Student: How does a small protein grip a surface where exposed hydrophobic patches lie among charged side chains and bare backbone groups? The target is Suppressor of fused protein (SUFU) from Micromonosporaceae.

Target sequence: MHHDSMSDRSAHVALLEHLRSVFPGQVIDELAGVEGPIESRVPGFRVYRIHPRVAGGWWLYVSSGCWAATQEHGHGLEFFLAAPRDDWQNLESITMNAYYHCGPPRQRLDVGHTVPIGRPWLDDSSCDHYLVSPPYPFGPDFELCEWGTGAHARILWLLPITKAEKDFRRTHGLEALESLLEEHMIDPVDPGRASVV

Starting minibinder: MKTRKIFELEKDENDEVLGSIVKFDENGELVEAELLDEDNEELIKLAKEFAEAYKEYLESGEEISLDEFIEKYNEENEDFSFYEFEEE

Backbone model:
Amino acid sequence: MHHDSMSDRSAHVALLEHLRSVFPGQVIDELAGVEGPIESRVPGFRVYRIHPRVAGGWWLYVSSGCWAATQEHGHGLEFFLAAPRDDWQNLESITMNAYYHCGPPRQRLDVGHTVPIGRPWLDDSSCDHYLVSPPYPFGPDFELCEWGTGAHARILWLLPITKAEKDFRRTHGLEALESLLEEHMIDPVDPGRASVV
Amino acid sequence: MKTRKIFELEKDENDEVLGSIVKFDENGELVEAELLDEDNEELIKLAKEFAEAYKEYLESGEEISLDEFIEKYNEENEDFSFYEFEEE
Repeated sequence: MHHDSMSDRSAHVALLEHLRSVFPGQVIDELAGVEGPIESRVPGFRVYRIHPRVAGGWWLYVSSGCWAATQEHGHGLEFFLAAPRDDWQNLESITMNAYYHCGPPRQRLDVGHTVPIGRPWLDDSSCDHYLVSPPYPFGPDFELCEWGTGAHARILWLLPITKAEKDFRRTHGLEALESLLEEHMIDPVDPGRASVV
Repeated sequence: MKTRKIFELEKDENDEVLGSIVKFDENGELVEAELLDEDNEELIKLAKEFAEAYKEYLESGEEISLDEFIEKYNEENEDFSFYEFEEE
């Protein structure tokens, strides 16, 4: 019996069950990541795509495989991304962040880190970076996916931000940026939102 | 003409991942390199080094898959992580 193989399958199943519990009645697809080297680094990598409950709601993407590839003492991360519509660019973005995160230990992402998207997030958006953030709109019941005796994944948010907001975080810190985002009540799935700085 | 984008990524000491987009034609020749943030002469230099390695990979008869080549290159160049996006 291969411990890693059994743990990997169990983690995928546990995450899916977690998502079904948090999003009861919503359609969830299982997708491969985009074509590229992700499979070599994270064998069996997949993305759970959650359809909005109602028209005009959020499309959600959750990575599965990052925890298995990087966990220490049963603790690791998965990533979450929200968008106003289903688009291949969302799958590309979460796959790229998973690939980077699952690389050498110095590349581990965590709360407060920023990552370039490599293009406008969607459409002509001024958002062109992600902030790795707790998934505040969904709370800790979504964020923490537990299984087994003490094992868990923490699901972190890839929040689109502008270059100015990225620079603000570098200069003034994460808490200062988070306060401005909250004060302005940003719509995190609106590609046309204004920068808070 | 088909091109391939390779995302070059490096995390700095301020917890910011910096990056560039490097585009190659189907012959492995560098078509474009674009910095996403600050001017970074080191990233430009590394993109040119990757372009040479990629060209050699193509000329070798592609004994390993592109995914395997990229992963091997990234292992040897710990300060970077490359990722391929398909062109539309």

Tutor: It has to cover the nonpolar parts without stranding polar ones. The target offers M96, Y99 and Y100 on a helix, a strand running from H113 to P116, and basic K166, R169 and R170. All structures and outcomes here are model predictions, plausible but unconfirmed by measurement.

Student: The first trial is D37N. This binder loop aspartate hydrogen-bonds to target H129 and forms a salt bridge with K166. What happens without its charge?

Tutor: It ranks about the same, so the start remains the working design. Asparagine only grazes those residues, suggesting that the salt bridge contributes little.

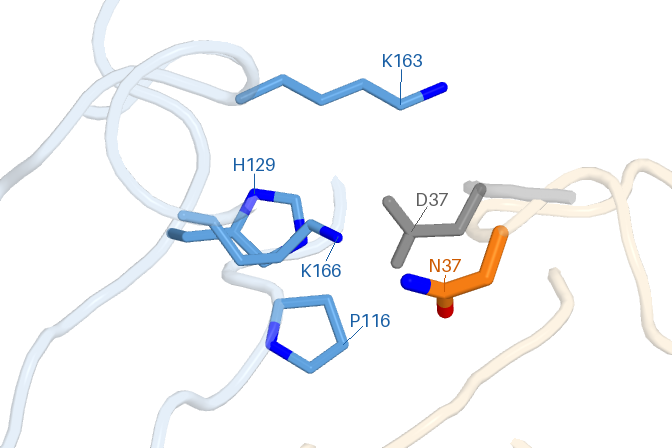
D37N near target H129 and K166, with the old side chain gray, the new one orange and target residues blue. Throughout, dashed lines are the polar contacts of just the one model drawn; the text counts only contacts that most of the models share.

Student: What about V17F? The binder's valine, in its second strand, lies against target Y100, V115 and P116 and pairs backbones with T114.

Tutor: Computed binding goes down sharply, and the model cannot place the binder reliably. The ring is probably too large for a space beside paired strands.

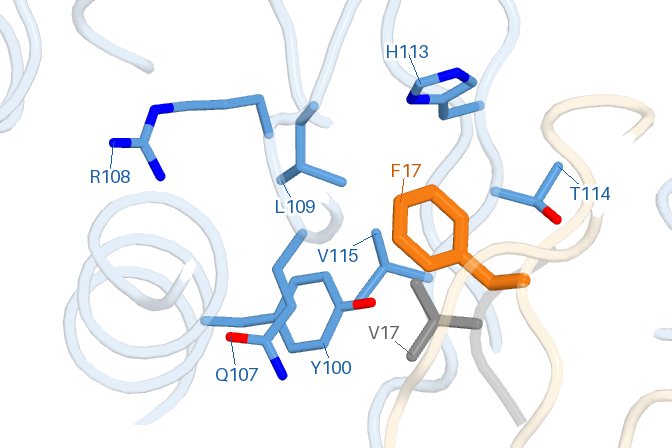
V17F with target Y100, T114 and V115.

Student: And E10A, in the binder's first strand, where glutamate just brushes target Y100?

Tutor: That is expected to enhance affinity greatly, and it becomes the working design. Alanine hardly reaches Y100 either, so its own contacts don't explain the gain. Nearby, binder L9 picks up target V115 and D15 bonds to H113, while N14 leaves R169 and R170. The strands may settle differently.

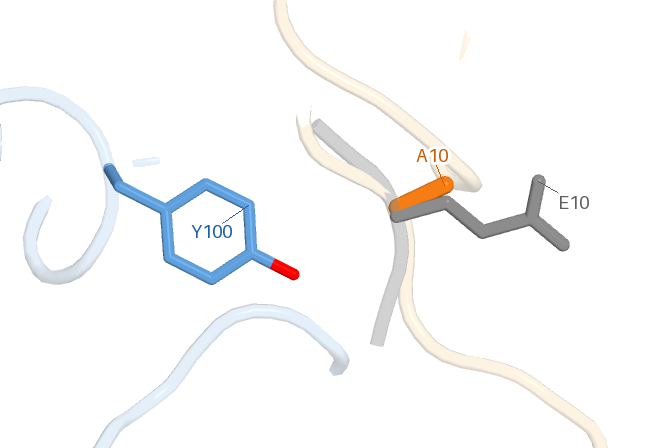
E10A beside target Y100.

Student: Next is F7D+I21H. Binder F7 covers target M96 and P116 through G118, and I21 touches G118.

Tutor: The pair ranks worse. Histidine hydrogen-bonds to the backbone of G118, but aspartate finds no lasting partner. Uncovering that hydrophobic patch is a likely cost, though neither substitution is tested alone.

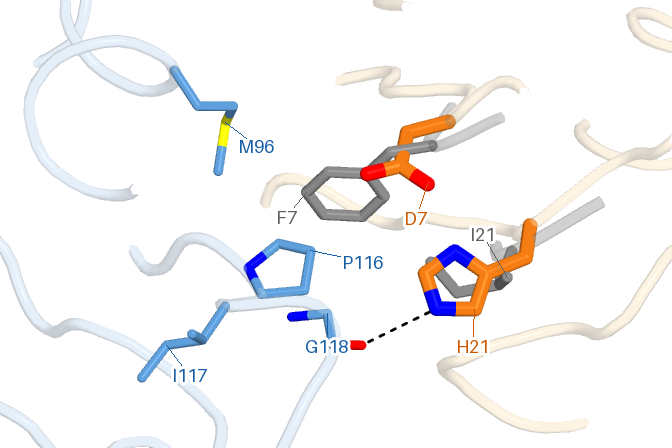
F7D+I21H with target M96, P116, I117 and G118.

Student: How about E16I+N77S? Binder E16 makes a salt bridge with target R169 and rests against R170, while N77 skims P104 and Q107.

Tutor: Together they are predicted to weaken binding. Isoleucine contacts target T114, K166 and R170, and serine stays peripheral. Losing an acid beside basic residues could be responsible, but serine may share the blame.

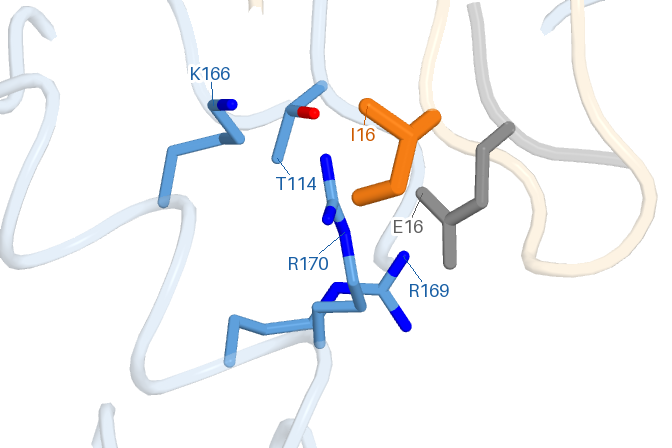
E16I with target T114, K166, R169 and R170.

Student: Suppose D37F puts a ring where the binder's aspartate meets target H129 and K166.

Tutor: It ranks far worse. Phenylalanine holds no stable contact with the target. Since asparagine is tolerated, the trouble is probably bulk or lost polarity more than lost charge.

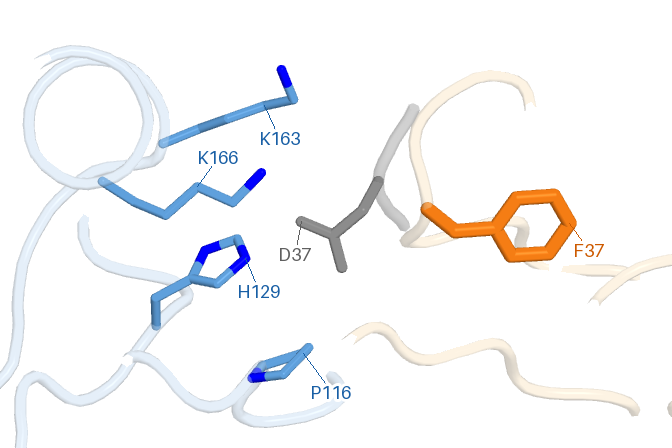
D37F near target P116, H129 and K166.

Student: What does E16L+L36F do? Binder E16 pairs with target R169, and L36, in a loop, leans on P116.

Tutor: It is expected to reduce affinity severely, and no trustworthy arrangement of the complex emerges. Crowding near P116 or the missing salt bridge might contribute, but the two cannot be separated.

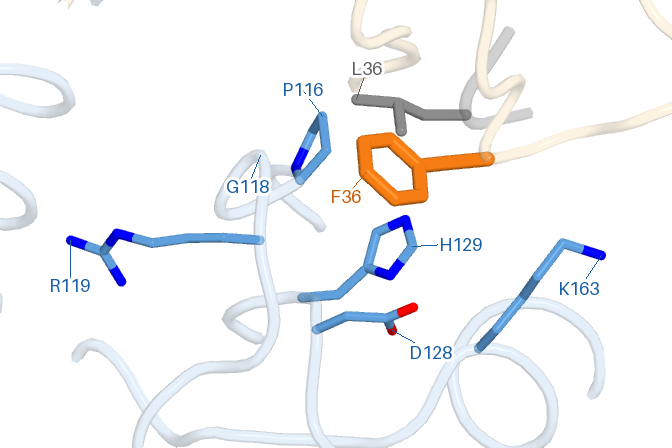
L36F with target P116, G118 and H129.

Student: Then K11Q+E71Y. Binder K11 hydrogen-bonds to target H113 and the backbone of R106 and R108. E71, on the second helix, bonds to target S40.

Tutor: Computed binding goes down. Glutamine keeps the H113 bond and its backbone bonds to Y100, but the links to R106 and R108 disappear. Tyrosine lies against S40 and R41 without the hydrogen bond. Either loss could matter, and lysine's long, charged arm plausibly suits those backbone carbonyls better.

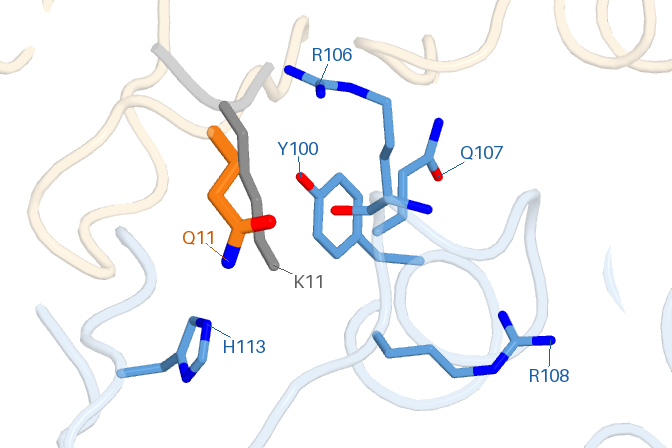
K11Q with target Y100, R106, R108 and H113.

Student: And D15S? This aspartate in the binder's second strand bonds to target H113 through both backbone and side chain.

Tutor: It ranks much worse, with no dependable placement on the target. Serine may be too short to preserve the H113 contact, or aspartate may help shape the binder here.

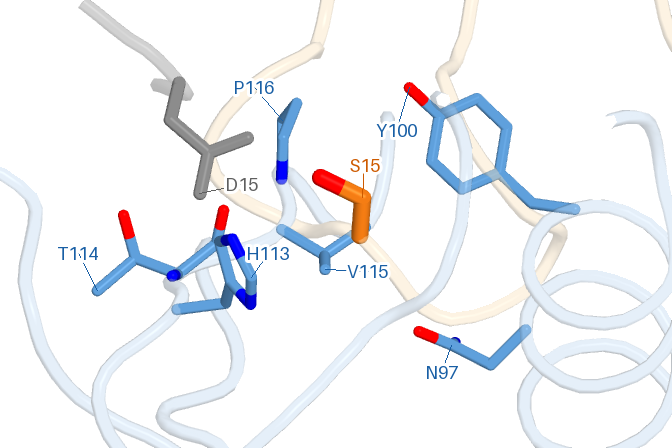
D15S laid onto the earlier design's pose, with target H113, T114 and V115.

Student: What of F85L, where a binder loop's ring meets target E92 and G118?

Tutor: Computed binding is essentially unchanged, and the substitution is not kept. Leucine makes only glancing contact with E92, G118 and R119, so the ring seems dispensable.

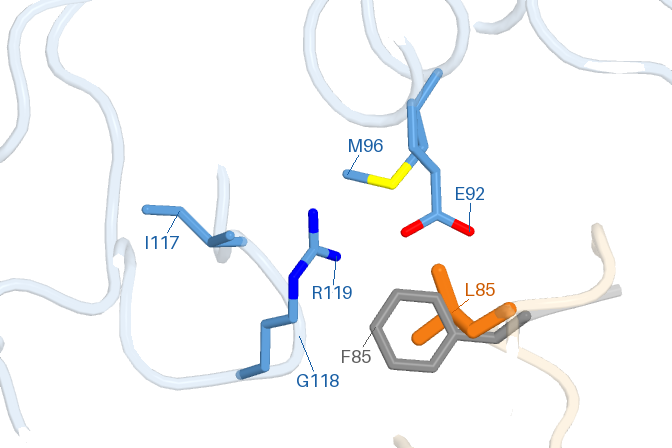
F85L with target E92, G118 and R119.

Student: Now Y83V. This tyrosine in the binder's fourth strand sits against target M96 and Y99.

Tutor: That is predicted to weaken binding. Valine retains Y99 but loses M96, probably because it lacks the reach.

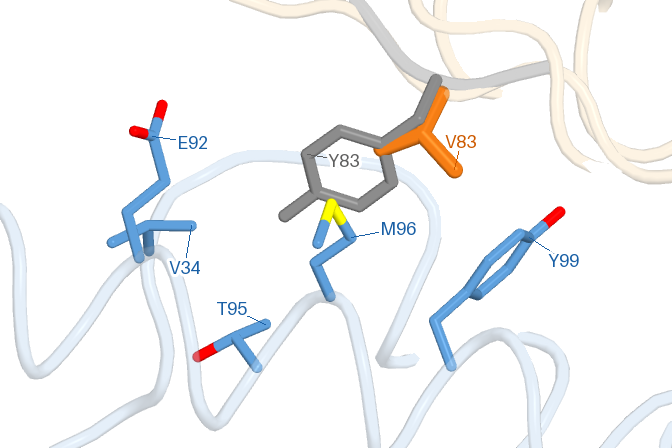
Y83V with target M96 and Y99.

Student: How does E16D+F80P fare? Binder E16 engages target R169 and R170, and the backbone of F80 bonds to Q107.

Tutor: The ranking hardly moves, so the working design stands. Aspartate preserves both arginine contacts, while proline gives up the Q107 bond. A shorter acid appears adequate, although opposing effects could cancel.

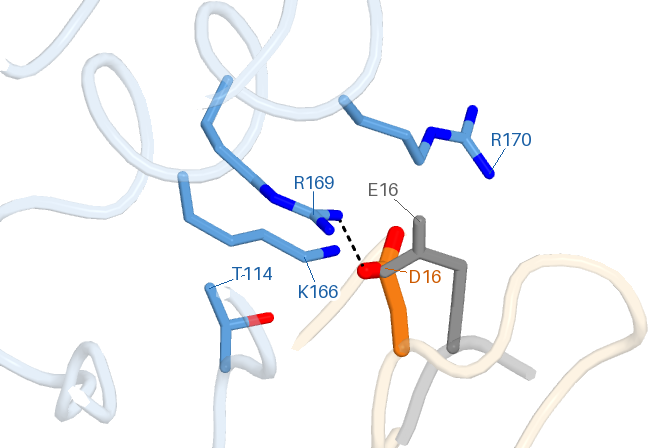
E16D with target R169 and R170.

Student: And F82R, in the binder's fourth strand? The phenylalanine scarcely meets target Y99.

Tutor: Computed binding goes down steeply. Arginine is just as remote, so the contacts offer no explanation. Perhaps the ring supports the binder's own fold, where a charge would be costly.

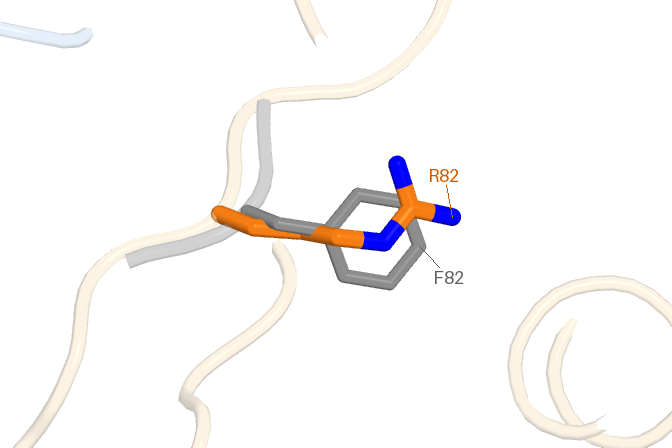
F82R, with no target residue close enough to be drawn.

Student: What about D37N+Y83Q? Binder D37 contacts target H129 and K166, and Y83 contacts M96 and Y99.

Tutor: This combination is predicted to strengthen binding and becomes the working design. Asparagine keeps the H129 bond. Glutamine touches both M96 and Y99 and adds a hydrogen bond to M96's backbone, while binder D67 and I70 gain contact with target P37. Glutamine may supply the reach valine lacks, plus a polar tip. D37N alone is neutral, but that comparison lacks E10A, so the credit remains uncertain.

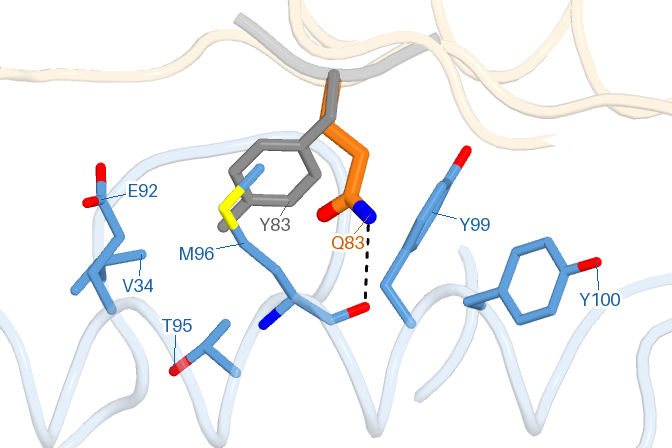
Y83Q with target M96, Y99 and Y100.

Student: And L9Q? In the binder's first strand, this leucine nestles against target Y100, V115 and P116.

Tutor: A large drop in computed binding follows. Glutamine retains only Y100. An amide is probably a poor match for the nonpolar surfaces of valine and proline.

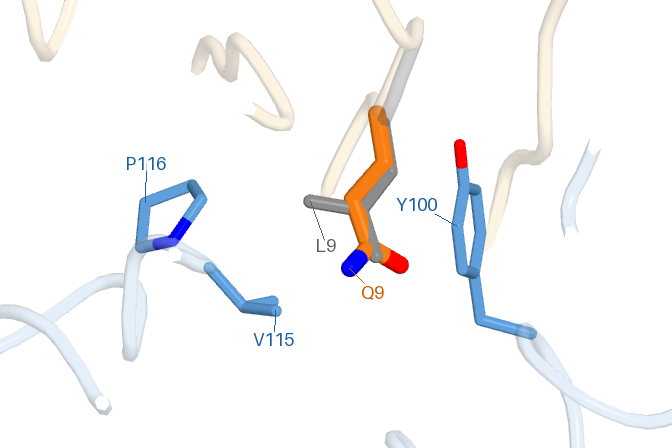
L9Q with target Y100, V115 and P116.

Student: What happens with D15G, given that the binder's aspartate now simply rests against target H113?

Tutor: It is expected to reduce affinity substantially. Glycine pairs backbones with target T114 but loses H113. As with serine, the missing carboxylate may matter, and glycine could also loosen the strand.

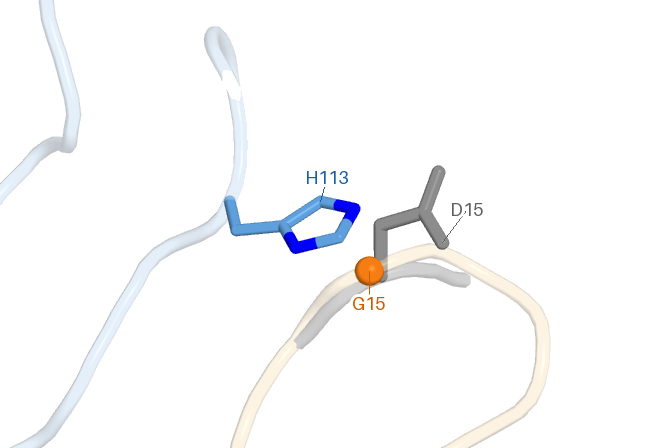
D15G beside target H113.

Student: Which design comes out best overall?

Tutor: The one carrying E10A+D37N+Y83Q. It ranks far better than the start, and the model is confident about its interface.

Final sequence: MKTRKIFELAKDENDEVLGSIVKFDENGELVEAELLNEDNEELIKLAKEFAEAYKEYLESGEEISLDEFIEKYNEENEDFSFQEFEEE

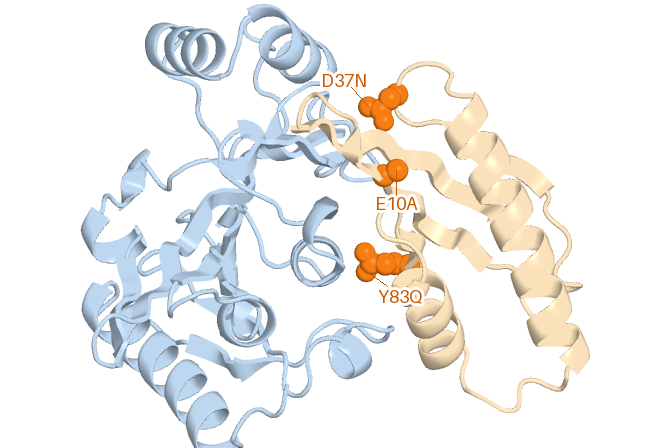
The final complex, with the target pale blue, the binder pale orange and side chains that differ from the start as orange spheres.

Student: So what does this target want from a binder?

Tutor: The predictions favor a closely fitted hydrophobic center: leucine at binder position 9 and compact valine at 17 against target Y100, V115 and P116, probably helped by F7 over M96 and L36 beside P116.

Around it, they favor aspartate at binder position 15 by target H113, a small polar residue at 37 by H129, and a side chain at 83 long enough to reach M96, with glutamine in the best design. Evidence from paired substitutions tentatively supports lysine at 11 and an acid at 16. Alanine at 10 and phenylalanine at 82 are preferred despite little target contact, while 85 tolerates leucine.

The changes to avoid, by these predictions, are a ring at binder position 17 or 37, an amide at 9, arginine at 82, valine at 83, and serine or glycine at 15.